# Shaping a nanobody against a PIN domain protein

The target is a PIN domain-containing protein from Balneolaceae.

Target sequence: MTFLDTNICLDLLAKRSPWHEDAEQLVAFHIKKSMKLGVSTISIPILTFLLKRYHKEIDTKNVLCNLIKFIGLLDVNRKMTEAAINSTWKDIEDCMQYECARYHNALMIITRNKQDFNQSEIPVMTSAEWVKEFCN

Starting nanobody, numbered sequentially rather than by an antibody scheme: QVQLQESGGGLVQAGGSLRLSCAASGTSIERYNLGWYRQAPGKERELVAGISVFGVPDYADSVKSRFTISRDNAKNTVYLQMNSLKPEDTAVYYCAARLLADLSTMYWGQGTQVTVSS

Here is the predicted structure of the unmutated complex.
């Protein structure tokens, strides 16, 4: 399973410009090869807020309903949250996503900002790096 | 493979409205990114409006606020509502589809003529 940071889902949903193209190619390749994608439950409220800023008239519930048809929605429980709070990570949200990815046996984390996951024991790539490595 | 058929084109006076429809067959459109392109004589085909598999619309600057794209997956149909039409909107309008799982292939309809008289 390939785990998507919230910002990758936002790139996929809110942007059409060339930089979102890599997120779309990454998702397309996973679907074509029957490879699993995952996103944390904590990403949903964040995406709801951010999508309104990009598309003020958007039906965010419908968009998110469609997203989770293609990307698995992964639970974040109390243990993962406590682990994040007690961690050395500066950003609790990023650590909660990492704990979610780890609990659900992710093989890769995809993010726009690799620095945010510099303490990850799971391999971390950008969408562009993943596309360059695996879509050629 | 998806097959696309446009309808609803015609002649309209400037300031008027038209609604284009694109009926899809061969497969369900629910996994497709959909769009409307247009081509005026002697010009390249250009994107007018797109709507992703997620239902997120996107518009060319020249048509923003005047045109509205929508999709009805249950009816296997995509629509373009065109309001406040201008002579520069005159073109052949094409329905287009691209499967989310295969971004290299674009499927096209036959096109429908829209003519806006001054």
């Amino acid at each position: 399973m390939t785990f998507l940071d919230t910002n990758i889902c936002l790139d996929l949903l809110a942007k059409r410009s060339p930089w979102h193209e890599d997120a779309e190619q990454l998702v397309a390749f996973h679907i074509k090869k029957s490879m699993k994608l995952g996103v944390s439950t904590i990403s949903i409220p964040i995406l709801t807020f951010l999508l309104k800023r990009y598309h003020k008239e958007i039906d965010t519930k419908n968009v998110l309903c469609n997203l989770i048809k293609f990307i698995g929605l992964l639970d974040v429980n109390r243990k993962m949250t406590e682990a994040a709070i007690n961690s050395t990570w500066k950003d609790i949200e990023d650590c909660m996503q990492y704990e979610c990815a780890r609990y659900h046996n992710a093989l890769m984390i995809i993010t726009r900002n690799k620095q945010d996951f510099n303490q990850s024991e799971i391999p971390v790539m950008t969408s562009a790096e993943w596309v360059k490595e695996f879509c050629n | 493979q998806v097959q696309l058929q446009e309808s609803g084109g015609g002649l309209v006076q400037a300031g008027g409205s038209l609604r284009l429809s694109c009926a899809a067959s061969g497969t369900s459109i629910e996994r497709y990114n959909l769009g409307w392109y247009r081509q005026a004589p002697g010009k390249e085909r250009e994107l007018v409006a797109g709507i992703s598999v997620f239902g997120v619309p996107d518009y060319a600057d020249s048509v923003k606020s005047r045109f509205t794209i929508s999709r009805d997956n249950a009816k296997n149909t995509v629509y373009l509502q065109m309001n406040s039409l201008k002579p520069e909107d005159t073109a052949v309008y094409y329905c287009a589809a691209r499967l989310l799982a295969d971004l290299s292939t674009m499927y096209w309809g036959q096109g429908t003529q829209v003519t806006v008289s001054s």

Every structure and outcome here is a computed prediction, with no binding measured.

## The CDR loops and the target's helices

Problem: What does D58E, in the binder's CDR2, do to the starting design?

Solution: The prediction is essentially unchanged. Asp58 has no stable partner, while the longer Glu58 forms a salt bridge with the target's Lys15. The new charge pair brings no clear benefit, so the starting design stays.

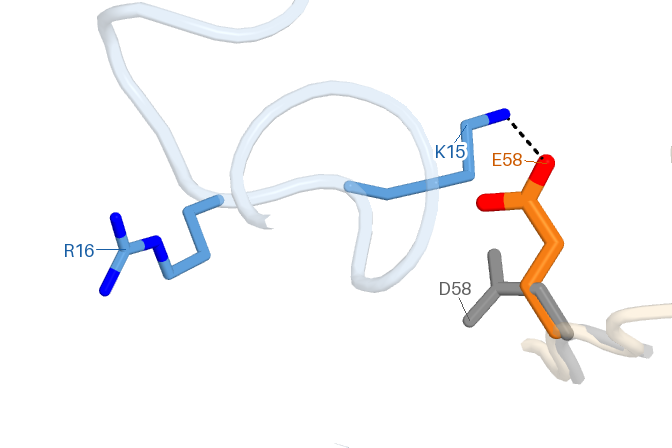
D58E near the target's Lys15 and Arg16, with the old side chain gray, the new one orange and target residues blue. Here and below, any dashes link polar atoms that lie close in one sampled model; the text follows the consensus of the predictions, so the two can differ.

Problem: How does L100W, in CDR3, fare?

Solution: It comes out behind in the prediction. Trp100 keeps leucine's contacts with the target's Ile31 and Phe70 and adds Val27, but binder Asn33 loses its hydrogen bond to target Glu24. The large ring may fit awkwardly despite touching more.

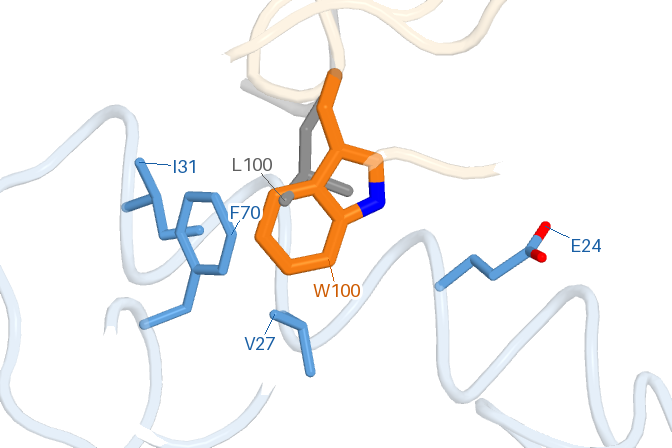
L100W with the target's Glu24, Val27, Ile31 and Phe70.

Problem: What happens with V53Y, in CDR2?

Solution: The predicted loss is large. Val53 rests against the target's Phe70, whereas the tyrosine candidate cannot be placed reliably on the target. There may be too little room for an aromatic ring.

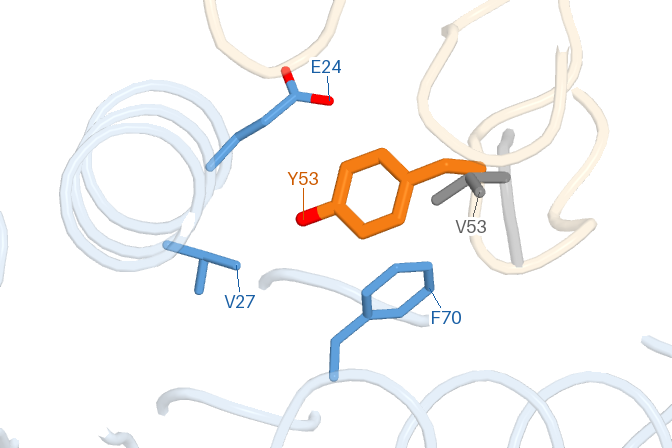
V53Y with the target's Glu24, Val27 and Phe70.

Problem: What comes of pairing R31W in CDR1 with V56M in CDR2?

Solution: The pair comes out ahead in the prediction and is carried forward. Binder Trp31 lies against target Phe70, as arginine did. Met56 keeps valine's contacts with the target's His55, Ile58 and Val63 and extends to Leu13 and Leu51, a greasy patch that plausibly suits a long, flexible side chain.

Elsewhere, binder Pro57 now meets target Ile58, and the binder's Glu30 and Asp58 form salt bridges with the target's Lys69 and Lys15, respectively. Neither mutation can be credited alone.

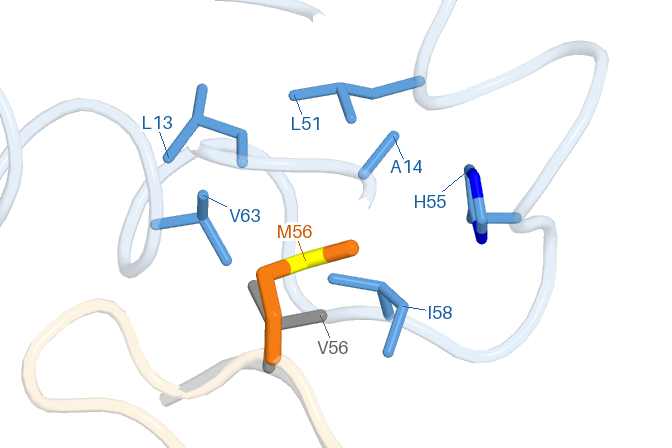
V56M among the target's Leu13, Ala14, Leu51, His55, Ile58 and Val63.

Problem: What if E30Q in CDR1 and D58S in CDR2 remove two negative charges?

Solution: This candidate is about level with the best design so far, which stays. Both salt bridges disappear, leaving Gln30 grazing target Phe70 and Ser58 grazing target Lys15. Those charge pairs appear dispensable, perhaps because water competes for them.

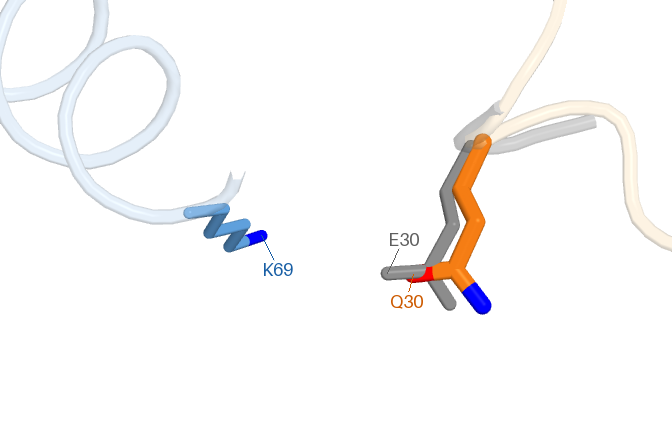
E30Q with the target's Lys69.

Problem: Where does L103F, in CDR3, leave the design?

Solution: It falls behind in the prediction. Phe103 meets the same target residues as leucine (Glu24, Gln25 and Ala28), and binder Glu30 loses its salt bridge to target Lys69. This partly polar stretch of helix may offer little to a bigger ring.

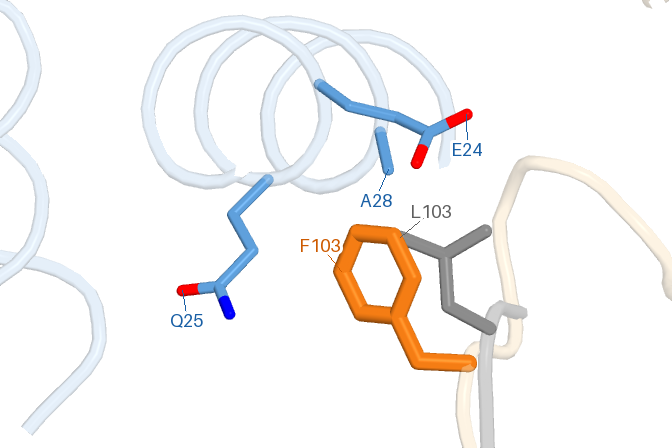
L103F with the target's Glu24, Gln25 and Ala28.

Problem: What is the effect of P57V, in CDR2?

Solution: The result is a predicted loss. Pro57 leans on the target's Ile58, but valine finds no lasting contact, and the salt bridge from binder Asp58 to target Lys15 also goes. Proline's rigid backbone may help hold the loop in place.

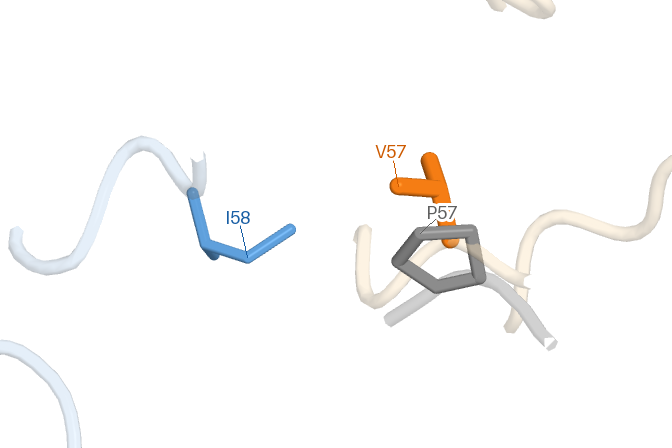
P57V with the target's Ile58.

## Around the target's Phe70

Problem: How does V53T, in CDR2, compare?

Solution: Threonine comes out behind in the prediction. It touches the target's Phe70 as valine does and has nearly the same shape, but trades a methyl for a hydroxyl. That suggests the spot prefers a nonpolar surface.

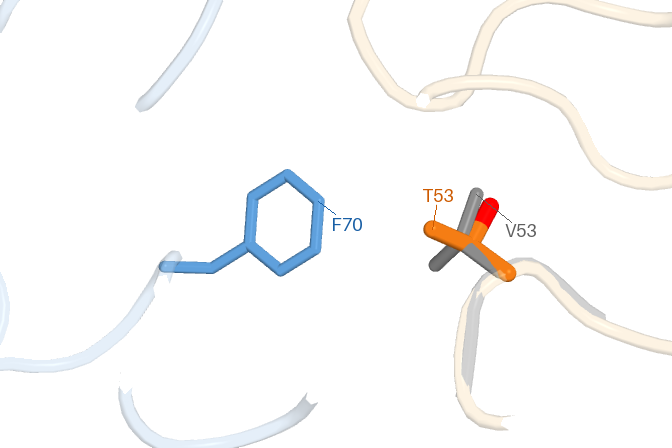
V53T with the target's Phe70.

Problem: What does E30F do in CDR1?

Solution: It brings a predicted loss. Phe30 replaces the salt bridge to target Lys69 with packing against that lysine and Phe70, while binder Trp31 gains contact with target Ile31. Since the bridge seemed dispensable earlier, the contacts do not readily explain this result.

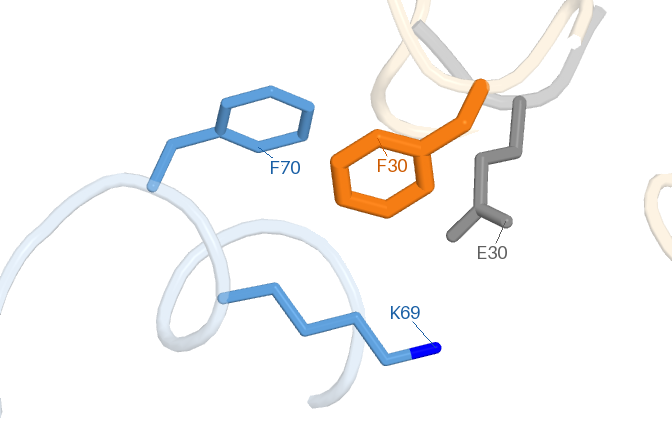
E30F with the target's Lys69 and Phe70.

Problem: Does L100I, in CDR3, change anything?

Solution: It gives a predicted gain and joins the best design so far. Ile100 keeps leucine's contacts with the target's Ile31 and Phe70 but drops one that leucine now makes with Glu24. The binder also loses Glu30's salt bridge, Asn33's hydrogen bond and Phe54's contact with target Leu12. These losses cannot explain a gain, though isoleucine's branching nearer the backbone may fit the hydrophobic patch better.

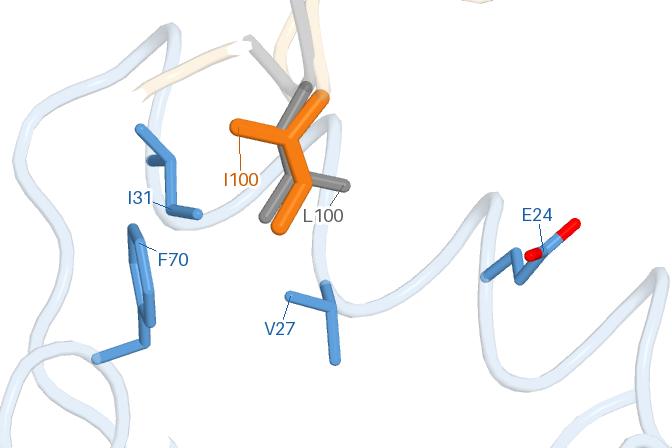
L100I with the target's Glu24, Val27, Ile31 and Phe70.

Problem: What follows from V53A, in CDR2?

Solution: The prediction puts it behind. Ala53 still reaches target Phe70, and binder Phe54 regains target Leu12, but alanine probably fills the space less well. Together with tyrosine and threonine, it points to a need for something nonpolar and valine-sized.

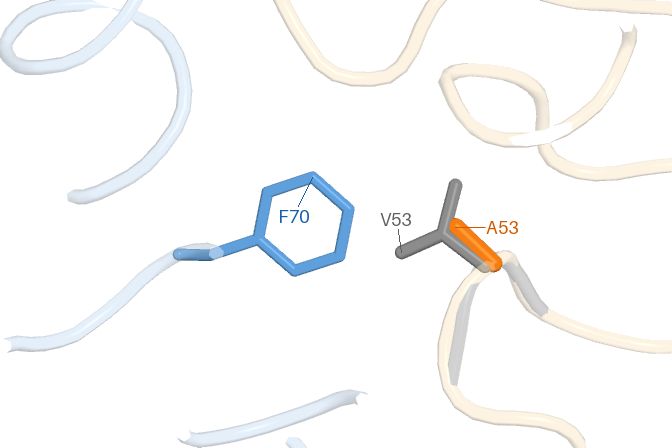
V53A with the target's Phe70.

Problem: How does the design respond to I100D, in CDR3?

Solution: It comes out far behind in the prediction. Ile100 sits against the target's Ile31 and Phe70, but with aspartate no dependable arrangement of the complex emerges. The cost of burying a charge against hydrophobic side chains is a likely reason.

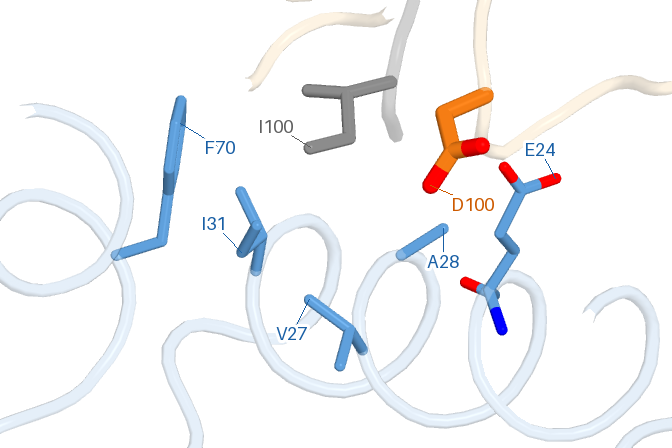
I100D with the target's Glu24, Val27, Ala28, Ile31 and Phe70.

Problem: What about reversing a CDR1 charge with E30K?

Solution: A predicted loss follows. Glu30 by now only brushes target Phe70, and Lys30 does the same. Binder Asn33 recovers its hydrogen bond to target Glu24, while binder Pro57 slips off target Ile58. The effect may be indirect, since position 30's own contacts do not account for it.

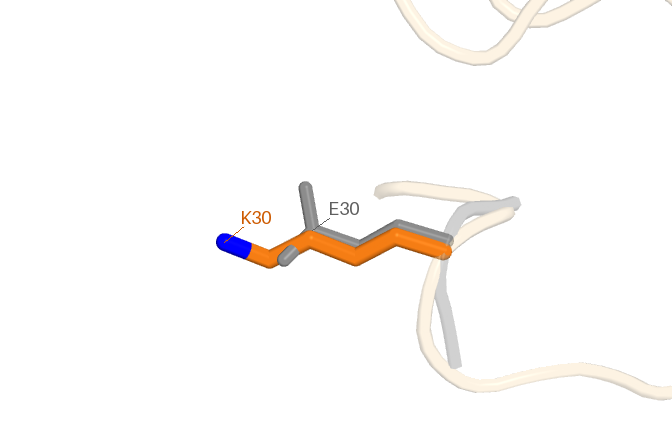
E30K, with no target residue close enough to be drawn.

## The flanks and center of the interface

Problem: How do A101F and L103W fare together in CDR3?

Solution: They produce a large predicted loss. On the target, position 101 shifts from Ile31 and Lys32 to Ala28 and Lys32, while position 103 keeps Glu24 and Gln25 but trades Ala28 for Glu21. Binder Ile100 also loses target Phe70. The added bulk may push the loop along the helix, though the blame cannot be divided between the mutations.

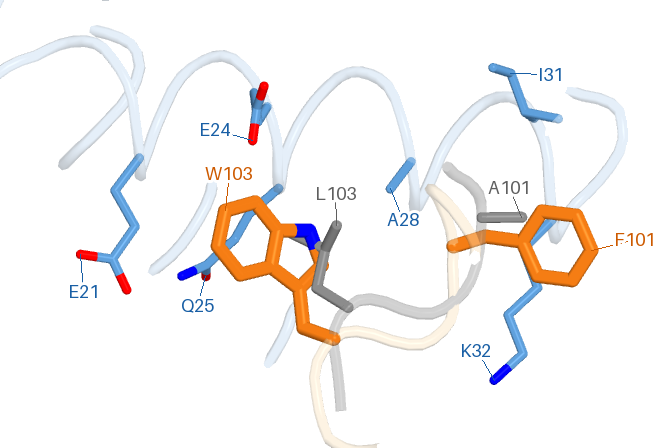
A101F and L103W with the target's Glu21, Glu24, Gln25, Ala28, Ile31 and Lys32.

Problem: What does G55Y do in CDR2?

Solution: This candidate comes out ahead in the prediction and becomes the best design so far. Gly55 only skims the target's Val63 and Asn66, whereas Tyr55 settles against Asn66. Binder Asp58 gains packing against target Lys15, although binder Phe54 loses its backbone hydrogen bond to Asn66. The ring's broad surface may more than repay that loss.

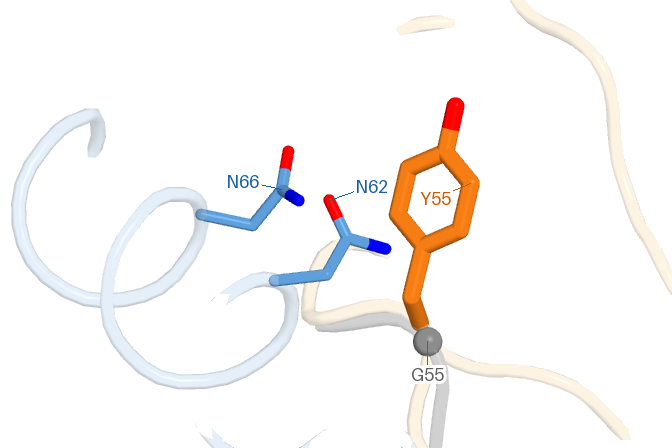
G55Y with the target's Asn62 and Asn66.

Problem: What is the result of W31F, in CDR1?

Solution: The prediction hardly moves, and tryptophan stays. Binder Trp31 touches the target's Ile31 and Phe70, while phenylalanine keeps only Phe70. The extra reach appears to matter little.

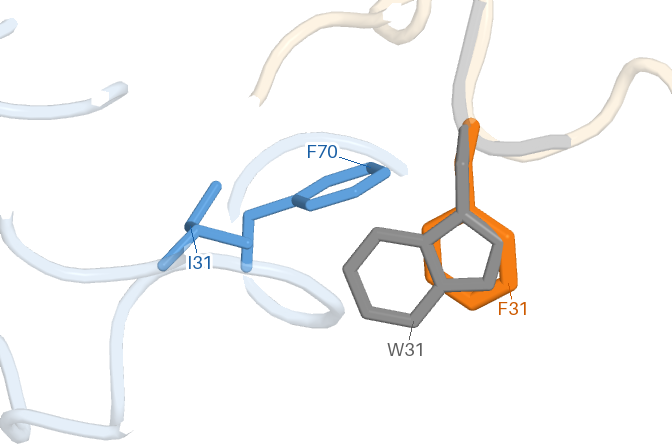
W31F with the target's Ile31 and Phe70.

Problem: What happens when I100L restores the original CDR3 residue?

Solution: Leucine comes out behind in the prediction, so isoleucine stays. Both contact the target's Ile31 and Phe70, and leucine even restores binder Asn33's hydrogen bond to target Glu24 and binder Phe54's contact with target Leu12. Again, shape seems to matter more than added contacts.

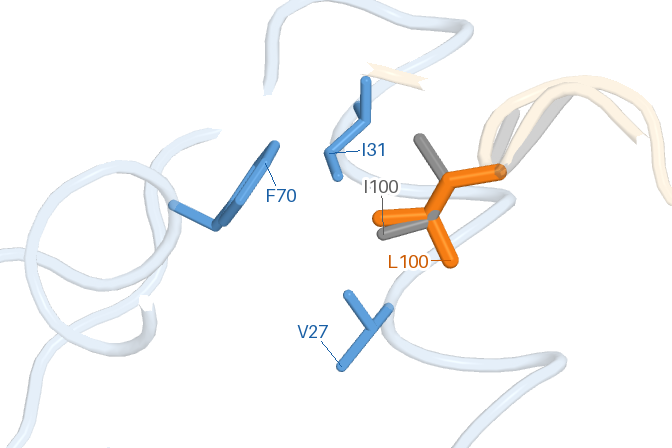
I100L with the target's Val27, Ile31 and Phe70.

Problem: How does D58E fare in CDR2 as it now stands?

Solution: It is roughly a tie in the prediction, and aspartate is kept. Either acid lies against the target's Lys15 and forms a salt bridge with it, so the extra length seems to add nothing.

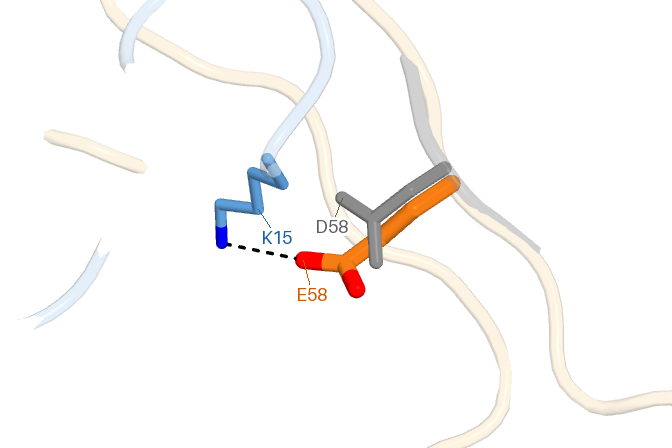
D58E with the target's Lys15.

## The whole interface

The best design overall carries R31W, G55Y, V56M and L100I. It comes out far ahead of the start in the prediction, with a confidently modelled interface.

Final sequence: QVQLQESGGGLVQAGGSLRLSCAASGTSIEWYNLGWYRQAPGKERELVAGISVFYMPDYADSVKSRFTISRDNAKNTVYLQMNSLKPEDTAVYYCAARLIADLSTMYWGQGTQVTVSS

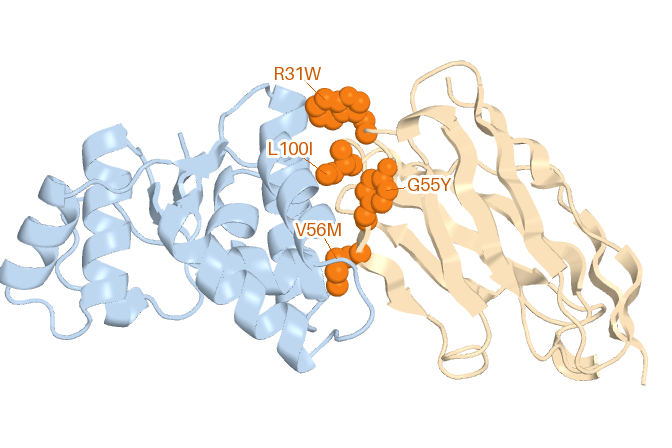
The final complex, with the target pale blue, the binder pale orange and side chains that differ from the start as orange spheres.

The predictions favor a binder that covers the target's hydrophobic helical surface with well-fitted side chains. Around the target's Phe70 and Ile31, that means compact, nonpolar, branched residues: valine at binder position 53 and isoleucine at 100. At binder position 31, tryptophan and phenylalanine serve about equally.

In CDR2, the favored design sets Phe54, which was never varied, against the target's Leu13, Leu67 and Phe70. Binder Tyr55 lays a ring on target Asn66, and binder Pro57 rests on target Ile58. The binder's flexible Met56 reaches the target's Leu13 and Leu51, although its predicted gain is seen only alongside R31W. In CDR3, Ala101 and Leu103 are preferred to the aromatic replacements tried.

The predictions argue against large rings at binder positions 53, 100 and 103, a polar or undersized residue at 53, a negative charge at 100, and phenylalanine or lysine at 30. Salt bridges to the target's Lys15 and Lys69 look optional, and extra contacts alone do not promise a predicted gain.